# Fitting an antibody to a bacterial acylphosphatase

The target is an acylphosphatase from a Chloroflexota bacterium. Its site combines a helix with neighbouring strands and loops, presenting several arginines and an exposed tryptophan.

Target sequence: MANAAGVAGPVSAERLTVRVAGRVQGVGFRWWVRRQADRLGVVGWVMNADDERSIEVVAEGSATALTELEQLLHAGPPGAMVESVEAHRGPPSGEFDRFGIMRP

Starting antibody Fv: VH: EVQLVQSGAEVKKPGSSVKVSCKASGYTFTSYEMHWVRQAPGQGLEWIGEIIPSSGTTNYNQKFKDRATLTVDKSTSTAYMELSSLRSEDTAVYYCARVNSKTLDPGVFDIWGQGTLVTVSS VL: DIQMTQSPSSVSASVGDRVTITCKASQGITDWLAWYQQKPGKSPKLLIYATGKLGSGVPSRFSDSGSGTDFTLTISSLQPEDFATYFCQQSDDIPLTFGGGTKVEIK

The predicted pose of the binder on its target:
């Protein structure tokens, strides 16, 4: 659901920032992440990093949804080879209303 | 004025290759993703793939992954689609298309090239 | 791949009529759906995207609705310039896929 601007929404939300490295560009990873985020009710973005070997994810949602997203990022979609996942948690900005693909 | 201008119509024999160009103008080429879509005569639209002009990174429809090659030339703001091992069923109008938004886009196309008819016949 | 089934394949209508076109996705795509208009010999033109967002310069007689798998494009009062073929497109996952099209013919 809708992330209502109520008492529970802002208090329960977190921000996850992830850098995934490996064979992760050109394998449909950005599209796969967007679908997982939509299914989990998570908002934010994913993009290919300039280093041609990493993707970046910024996600906001419940702690449970973000934990599941982080676990999915360790596996990646078919065809990807994930070598490392660097993840950090923090307070949400509340700036997002959906999960999209960011273009540099 | 934002434009995508494609190369002219081509007639090809089965087994050959074609390379269609798409020159962009009126916007920052490297800030928008470029996609390629084809339309066989009297048929619907079929997505071929996408390319990120800044890095050259591609994603292909699996149907075309062994025969299609998408490239860009950043210095001329031109995208290219090459399709090899042509068959008669590859006869279609080929379009380049720009994504609607630079950020958080939904993967939809606000600017299309005029189309390039590729006819494959013996 | 997400299959997009569009109906009807054609419709004949008079100027001023309300025209409704439907599109069904083979799986849930939330609201990641777009509609295009294509006139003979021309490239497609974006009408509506992400359900409810009008493309640049698109008249308000065009609207859409839907979520999940079932979507509808409505032309509230058909005009002579609306004679065209209409396609839906899902933008939820690659490969991006399109409906088979609906040809709107003016009686």
């Amino acid at each position: 659901m809708a992330n209502a601007a109520g008492v529970a929404g802002p208090v329960s939300a977190e921000r996850l920032t992830v850098r995934v490295a490996g064979r992760v560009q050109g394998v449909g990873f950005r599209w796969w992440v967007r679908r997982q985020a939509d299914r989990l009710g998570v908002v934010g973005w994913v993009m290919n990093a300039d280093d041609e070997r990493s993707i970046e994810v910024v996600a906001e949602g419940s702690a449970t949804a973000l934990t599941e997203l982080e676990q999915l990022l360790h596996a990646g979609p078919p065809g990807a080879m994930v070598e490392s996942v660097e993840a950090h948690r923090g307070p949400p900005s509340g700036e997002f209303d959906r999960f999209g693909i960011m273009r540099p | 004025e934002v434009q995508l201008v494609q190369s002219g119509a081509e007639v090809k024999k089965p087994g050959s290759s074609v390379k269609v160009s798409c020159k962009a103008s009126g916007y920052t080429f490297t800030s928008y993703e470029m996609h390629w879509v084809r339309q066989a005569p009297g048929q619907g639209l079929e997505w071929i793939g996408e390319i990120i002009p800044s890095s050259g990174t591609t994603n292909y429809n699996q149907k075309f992954k062994d025969r299609a090659t998408l490239t860009v030339d950043k210095s001329t703001s031109t995208a290219y689609m090459e399709l090899s091992s042509l068959r008669s069923e590859d006869t279609a109008v080929y379009y380049c298309a720009r994504v609607n938004s630079k950020t958080l886009d939904p993967g939809v196309f606000d600017i299309w090239g005029q189309g390039t008819l590729v006819t494959v016949s013996s | 791949d997400i299959q997009m089934t569009q109906s009807p394949s054609s419709v004949s209508a008079s100027v001023g009529d309300r025209v409704t076109i439907t599109c069904k996705a083979s799986q849930g795509i939330t609201d990641w759906l777009a509609w295009y208009q294509q006139k003979p010999g021309k490239s497609p033109k974006l009408l509506i995207y992400a359900t409810g967002k009008l493309g640049s310069g698109v008249p308000s007689r065009f609207s859409d609705s839907g979520s999940g798998t079932d979507f509808t494009l409505t032309i509230s009062s058909l005009q002579p310039e609306d004679f065209a073929t209409y396609f839906c497109q899902q933008s939820d996952d690659i490969p991006l896929t399109f409906g088979g099209g609906t040809k709107v013919e003016i009686k």

Nothing here rests on measurement, as every structure and outcome is predicted. Binder residues carry a VH or VL prefix, and all others belong to the target. Numbering runs sequentially along each chain.

## The helix and the strand beside it

Does the variant with VH E50D and VL D93W hold the target more tightly than the starting design? Seemingly not; its predicted grip loosens greatly. VH E50 forms a salt bridge with R30, and both hydrogen-bonds to and rests against W31. VL D93 pairs with R35. The shorter aspartate may not reach as far, and tryptophan cannot balance an arginine's charge. No reliable pose emerges, and either mutation could be responsible.

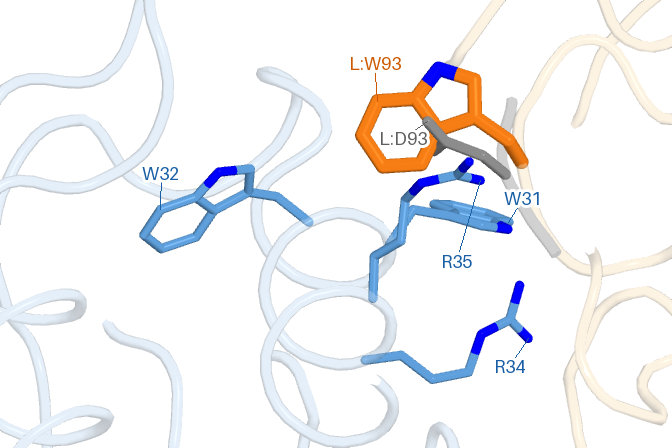
VL D93W beside target W31, R34 and R35, with the old side chain gray, the new one orange and target residues blue. Only one of the repeated predictions is pictured each time, with dashes for its possible hydrogen bonds; the text counts only contacts that most of the models share.

True or false: would VH L104D with VL S91W, D92W and I94V outperform the starting design? False, it is predicted to do far worse. Originally, VH L104 lies against G100 with a backbone hydrogen bond to I101. VL S91 grazes the helix, VL D92 pairs with R34 and R35, and VL I94 rests on W31. Two added tryptophans may crowd the helix, though the variant cannot be placed with confidence.

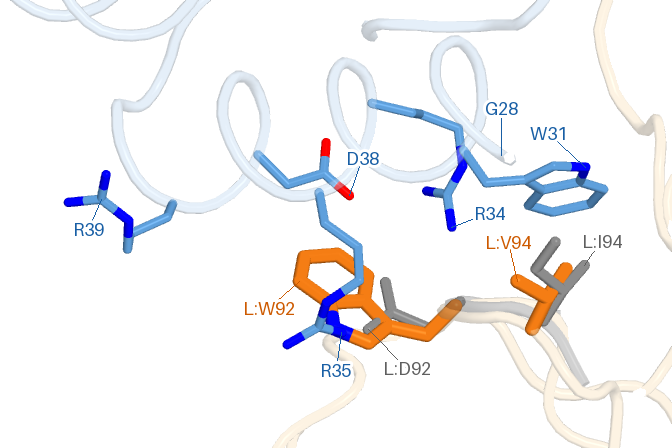
VL D92W and I94V laid onto the earlier pose, near target W31, R34 and R35.

Is VH L104F with VL I94F likely to strengthen binding? No, it is expected to weaken it sharply. Both positions stay hydrophobic, yet no dependable complex results. The spaces against G100 and W31 suit leucine and isoleucine, and at least one may be too tight for a rigid ring.

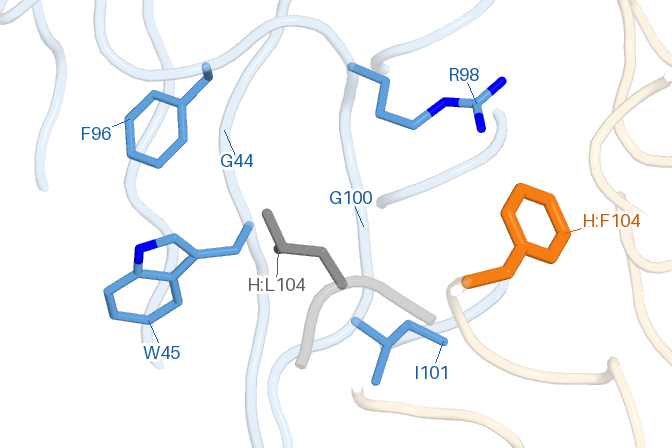
VH L104F laid onto the earlier pose, near target W45, G100 and I101.

## The VH loops near the target's C-terminus

Does a variant with VH S31D, T103S and L104Q plus VL G55A retain, exceed or fall short of the starting design's binding? It is predicted to exceed it, and becomes the best design so far. VH Q104 trades leucine's contacts at G100 and I101 for a hydrogen bond to the G44 backbone. VH positions 31 and 103 lose their faint contacts, and VL position 55 has no lasting contact before or after. Some packing on R103 and R35 also goes. A flexible, neutral amide plausibly suits exposed backbone, but this trial cannot credit any one mutation.

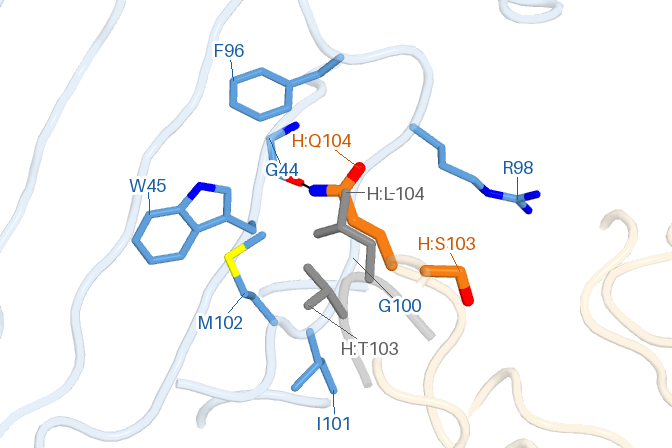
VH L104Q and T103S near target G44, G100 and I101.

Is VH S101E expected to keep, gain or lose binding? It is expected to lose a great deal. The serine only brushes R103, and the glutamate finds no stable partner. The pose shifts, breaking hydrogen bonds from VH E50 to W31, VH N59 to G28 and VH Q104 to G44. Placing an acid near an arginine does not guarantee a salt bridge.

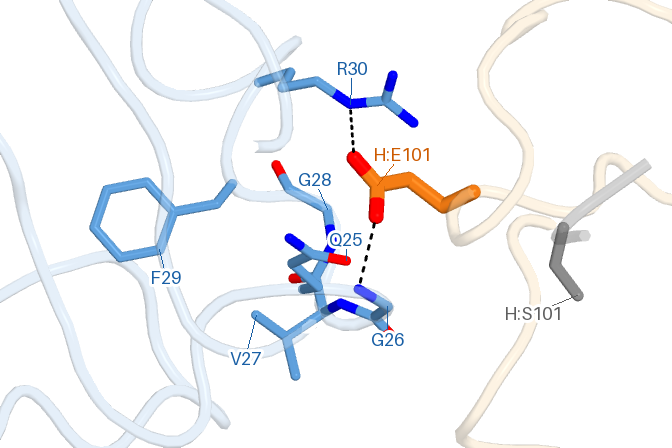
VH S101E, with the old binder laid onto the new pose and target Q25 through R30 drawn.

Should VH S101E paired with VH Y32V go forward? Yes; the pair boosts predicted binding and joins the best design so far. Both new residues merely graze R103. Elsewhere, VH E33 gains a salt bridge to R103, VH S55 meets E52, and VH Q104 exchanges its G44 bond for a backbone bond to I101. The VH E50 hydrogen bond to W31 and a VH D105 bridge to R98 are lost. Since the glutamate alone does badly, removing the bulky tyrosine may let the loops accommodate it. Valine alone is untested.

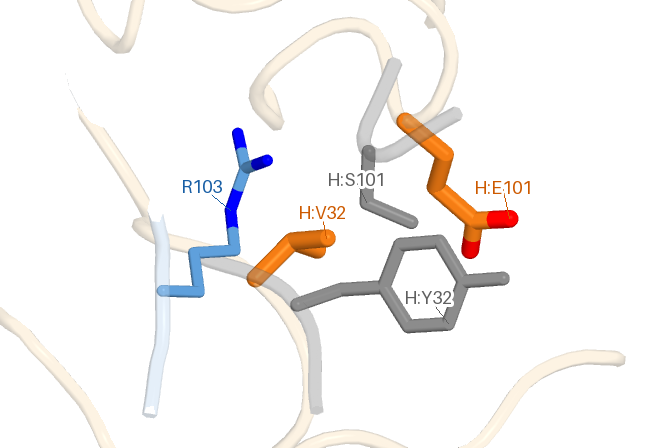
VH S101E and Y32V near target R103.

## The flanks of the site

Does VL W32E tighten the hold on the target? Seemingly not; the modelled grip becomes far looser, with no credible pose. The tryptophan lies against R34 and R98 and hydrogen-bonds to D38. Glutamate complements arginine in charge, but removes the broad ring and may repel D38.

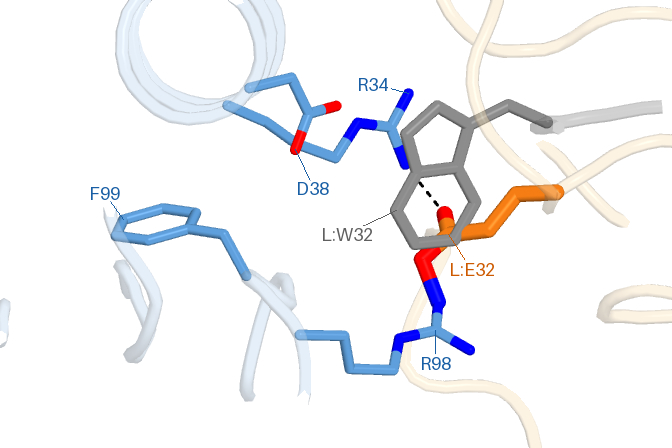
VL W32E among target R34, D38 and R98.

Is it true that VH T57H would outperform the best design so far? No, it is predicted to underperform. Histidine keeps threonine's packing against Q25 and adds a hydrogen bond to the E52 backbone, while VH E50 regains its bond to W31. These contacts do not explain the decline.

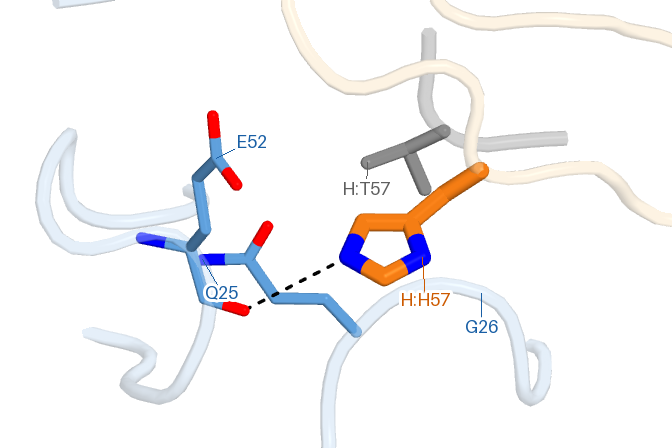
VH T57H beside target Q25, G26 and E52.

## Around the arginines of the helix

Are VH V32W, E33W and N100Q with VL I94A likely to strengthen binding? No, they severely weaken predicted binding and leave no trustworthy pose. VH V32 and VH N100 only skim R103, but VH E33 bridges both R30 and R103. Losing that charge, adding two large rings and shrinking the VL I94 contact with W31 could each contribute.

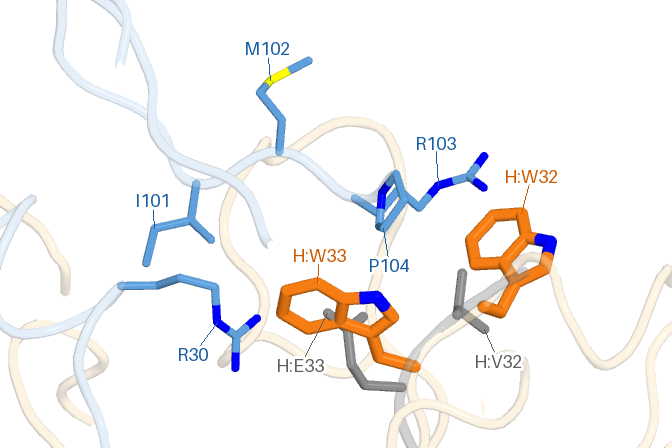
VH E33W and V32W near target R30 and R103.

Does VH E33Y and I52D with VL T30L and I94M match, exceed or fall short of the best design so far? Its computed binding falls far short. The tyrosine rests on R30 and hydrogen-bonds to it and N48, but both salt bridges disappear. VH D52 loses isoleucine's light contacts, VL L30 touches D38 without threonine's hydrogen bond, and VL M94 still meets W31. VH N59 also loses its bond to G28. The missing charge pairs are a plausible cause among several.

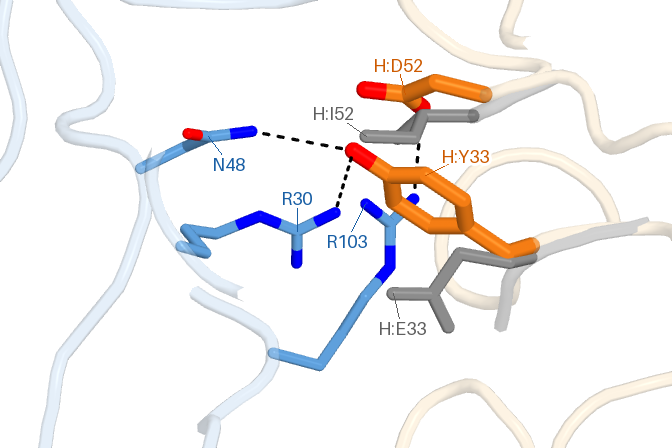
VH E33Y and I52D near target R30, N48 and R103.

Would you expect VH S103T with VL S91Y to keep, gain or lose binding? The prediction is a loss. VL S91 makes backbone hydrogen bonds with W31 and R34, and tyrosine keeps only the latter. VH T103 gains a backbone bond to R103, while VH D105 replaces VH Q104 as the partner of the I101 backbone. A small residue may fit best at VL position 91, consistent with the earlier tryptophan trial, though neither isolates it.

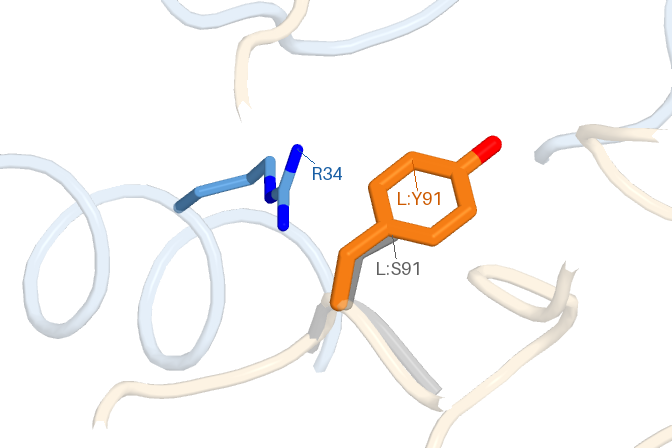
VL S91Y beside target R34.

Should VH V32E and VL D92E be carried forward? No; they badly undermine predicted binding. VL D92 rests against R35, close to the like-charged D38. The longer glutamate engages R34 instead, through a salt bridge and a backbone hydrogen bond, and VH E32 loses valine's slight touch on R103. The antibody sits differently, so the new bridge may come at the expense of overall fit.

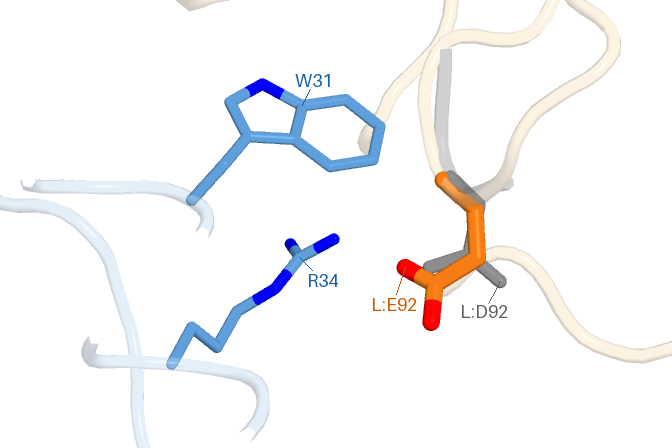
VL D92E near target W31 and R34, with the old binder laid onto the new pose.

Do VH E33R and I52L give a firmer grip? Seemingly not; the computed grip is much weaker. Arginine replaces two salt bridges with a positive charge next to R30. VH L52 loses the faint contacts with R30 and N48, and VH N59 lets go of G28. Every variant lacking VH E33 fares badly, suggesting that its acid matters, although it is never mutated alone.

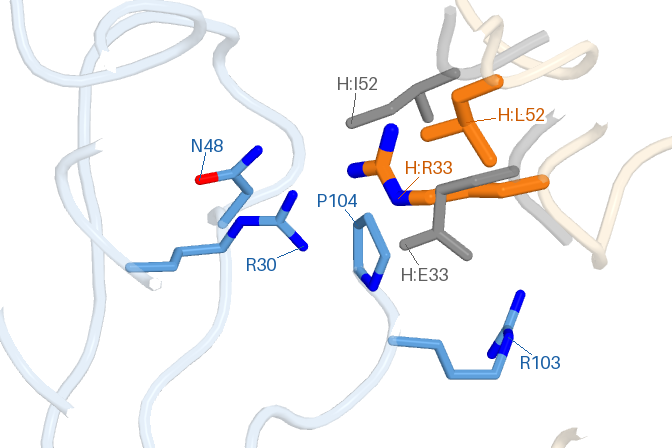
VH E33R and I52L near target R30, N48 and R103.

## Along CDR-H3

True or false: would VH V99P outperform the best design so far? True, it is predicted to bind better, and it is kept. Valine and proline both just brush R103, so contacts do not account for the gain. Proline restricts the backbone and may steady the loop in a useful shape.

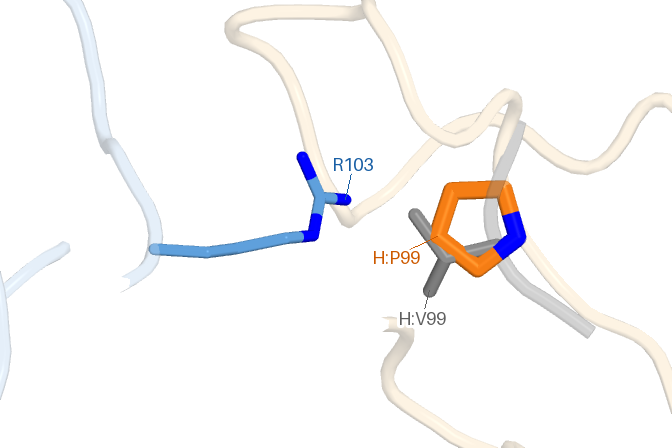
VH V99P near target R103.

Is VH P106Q likely to strengthen binding? No, predicted binding drops steeply, and no convincing pose remains. The proline nestles against W31 and I101. A flexible, polar glutamine probably sacrifices both that compact nonpolar contact and some loop rigidity.

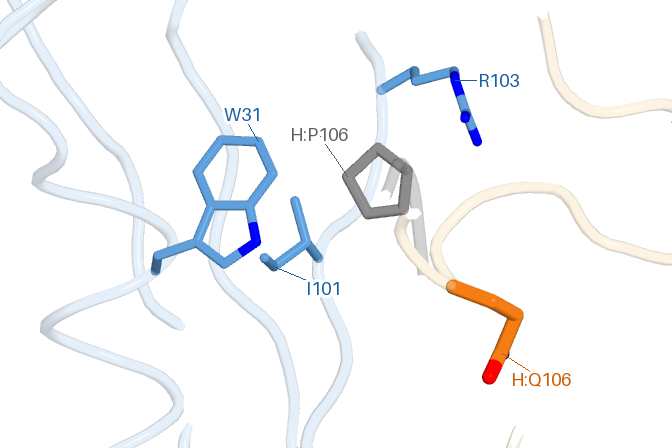
VH P106Q laid onto the earlier pose, near target W31 and I101.

## The whole interface

The best design overall carries VH S31D, Y32V, V99P, S101E, T103S and L104Q with VL G55A. It is predicted to bind far better than the starting design, and its interface is modelled with confidence.

Final sequence: VH: EVQLVQSGAEVKKPGSSVKVSCKASGYTFTDVEMHWVRQAPGQGLEWIGEIIPSSGTTNYNQKFKDRATLTVDKSTSTAYMELSSLRSEDTAVYYCARPNEKSQDPGVFDIWGQGTLVTVSS VL: DIQMTQSPSSVSASVGDRVTITCKASQGITDWLAWYQQKPGKSPKLLIYATGKLASGVPSRFSDSGSGTDFTLTISSLQPEDFATYFCQQSDDIPLTFGGGTKVEIK

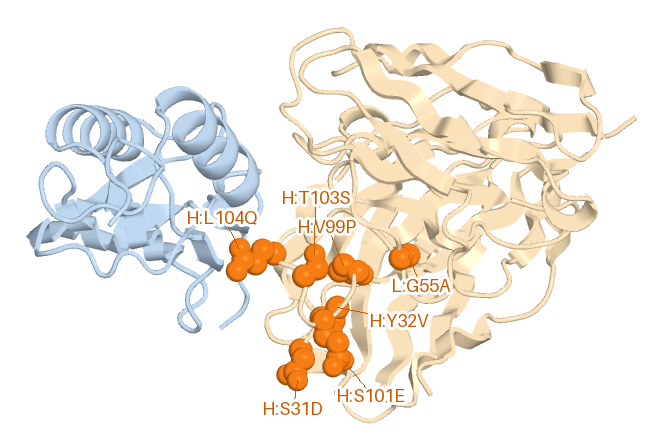
The final complex, with the target pale blue, the binder pale orange and mutated side chains as orange spheres.

The predictions favor well-placed acids facing the target's arginines: VH E33 at R30 and R103, VH E50 at R30, VH D105 at R34, VL D31 at R98 and VL D93 at R35. They also favor an aromatic VL W32 against R34 and R98, with nonpolar VL I94 and VH P106 against W31. Neutral polar residues complete the interface, with VH T57 and VH N59 along the Q25 to G28 loop and VH Q104 against G100 and I101.

The predicted gains come from mutation sets centred on CDR-H1 and CDR-H3 that leave the main acids in place, and these mutations can depend on one another. The predictions argue against replacing VH E33, VL W32 or VH P106, crowding CDR-L3 with aromatic rings, or introducing VH E101 while VH Y32 remains.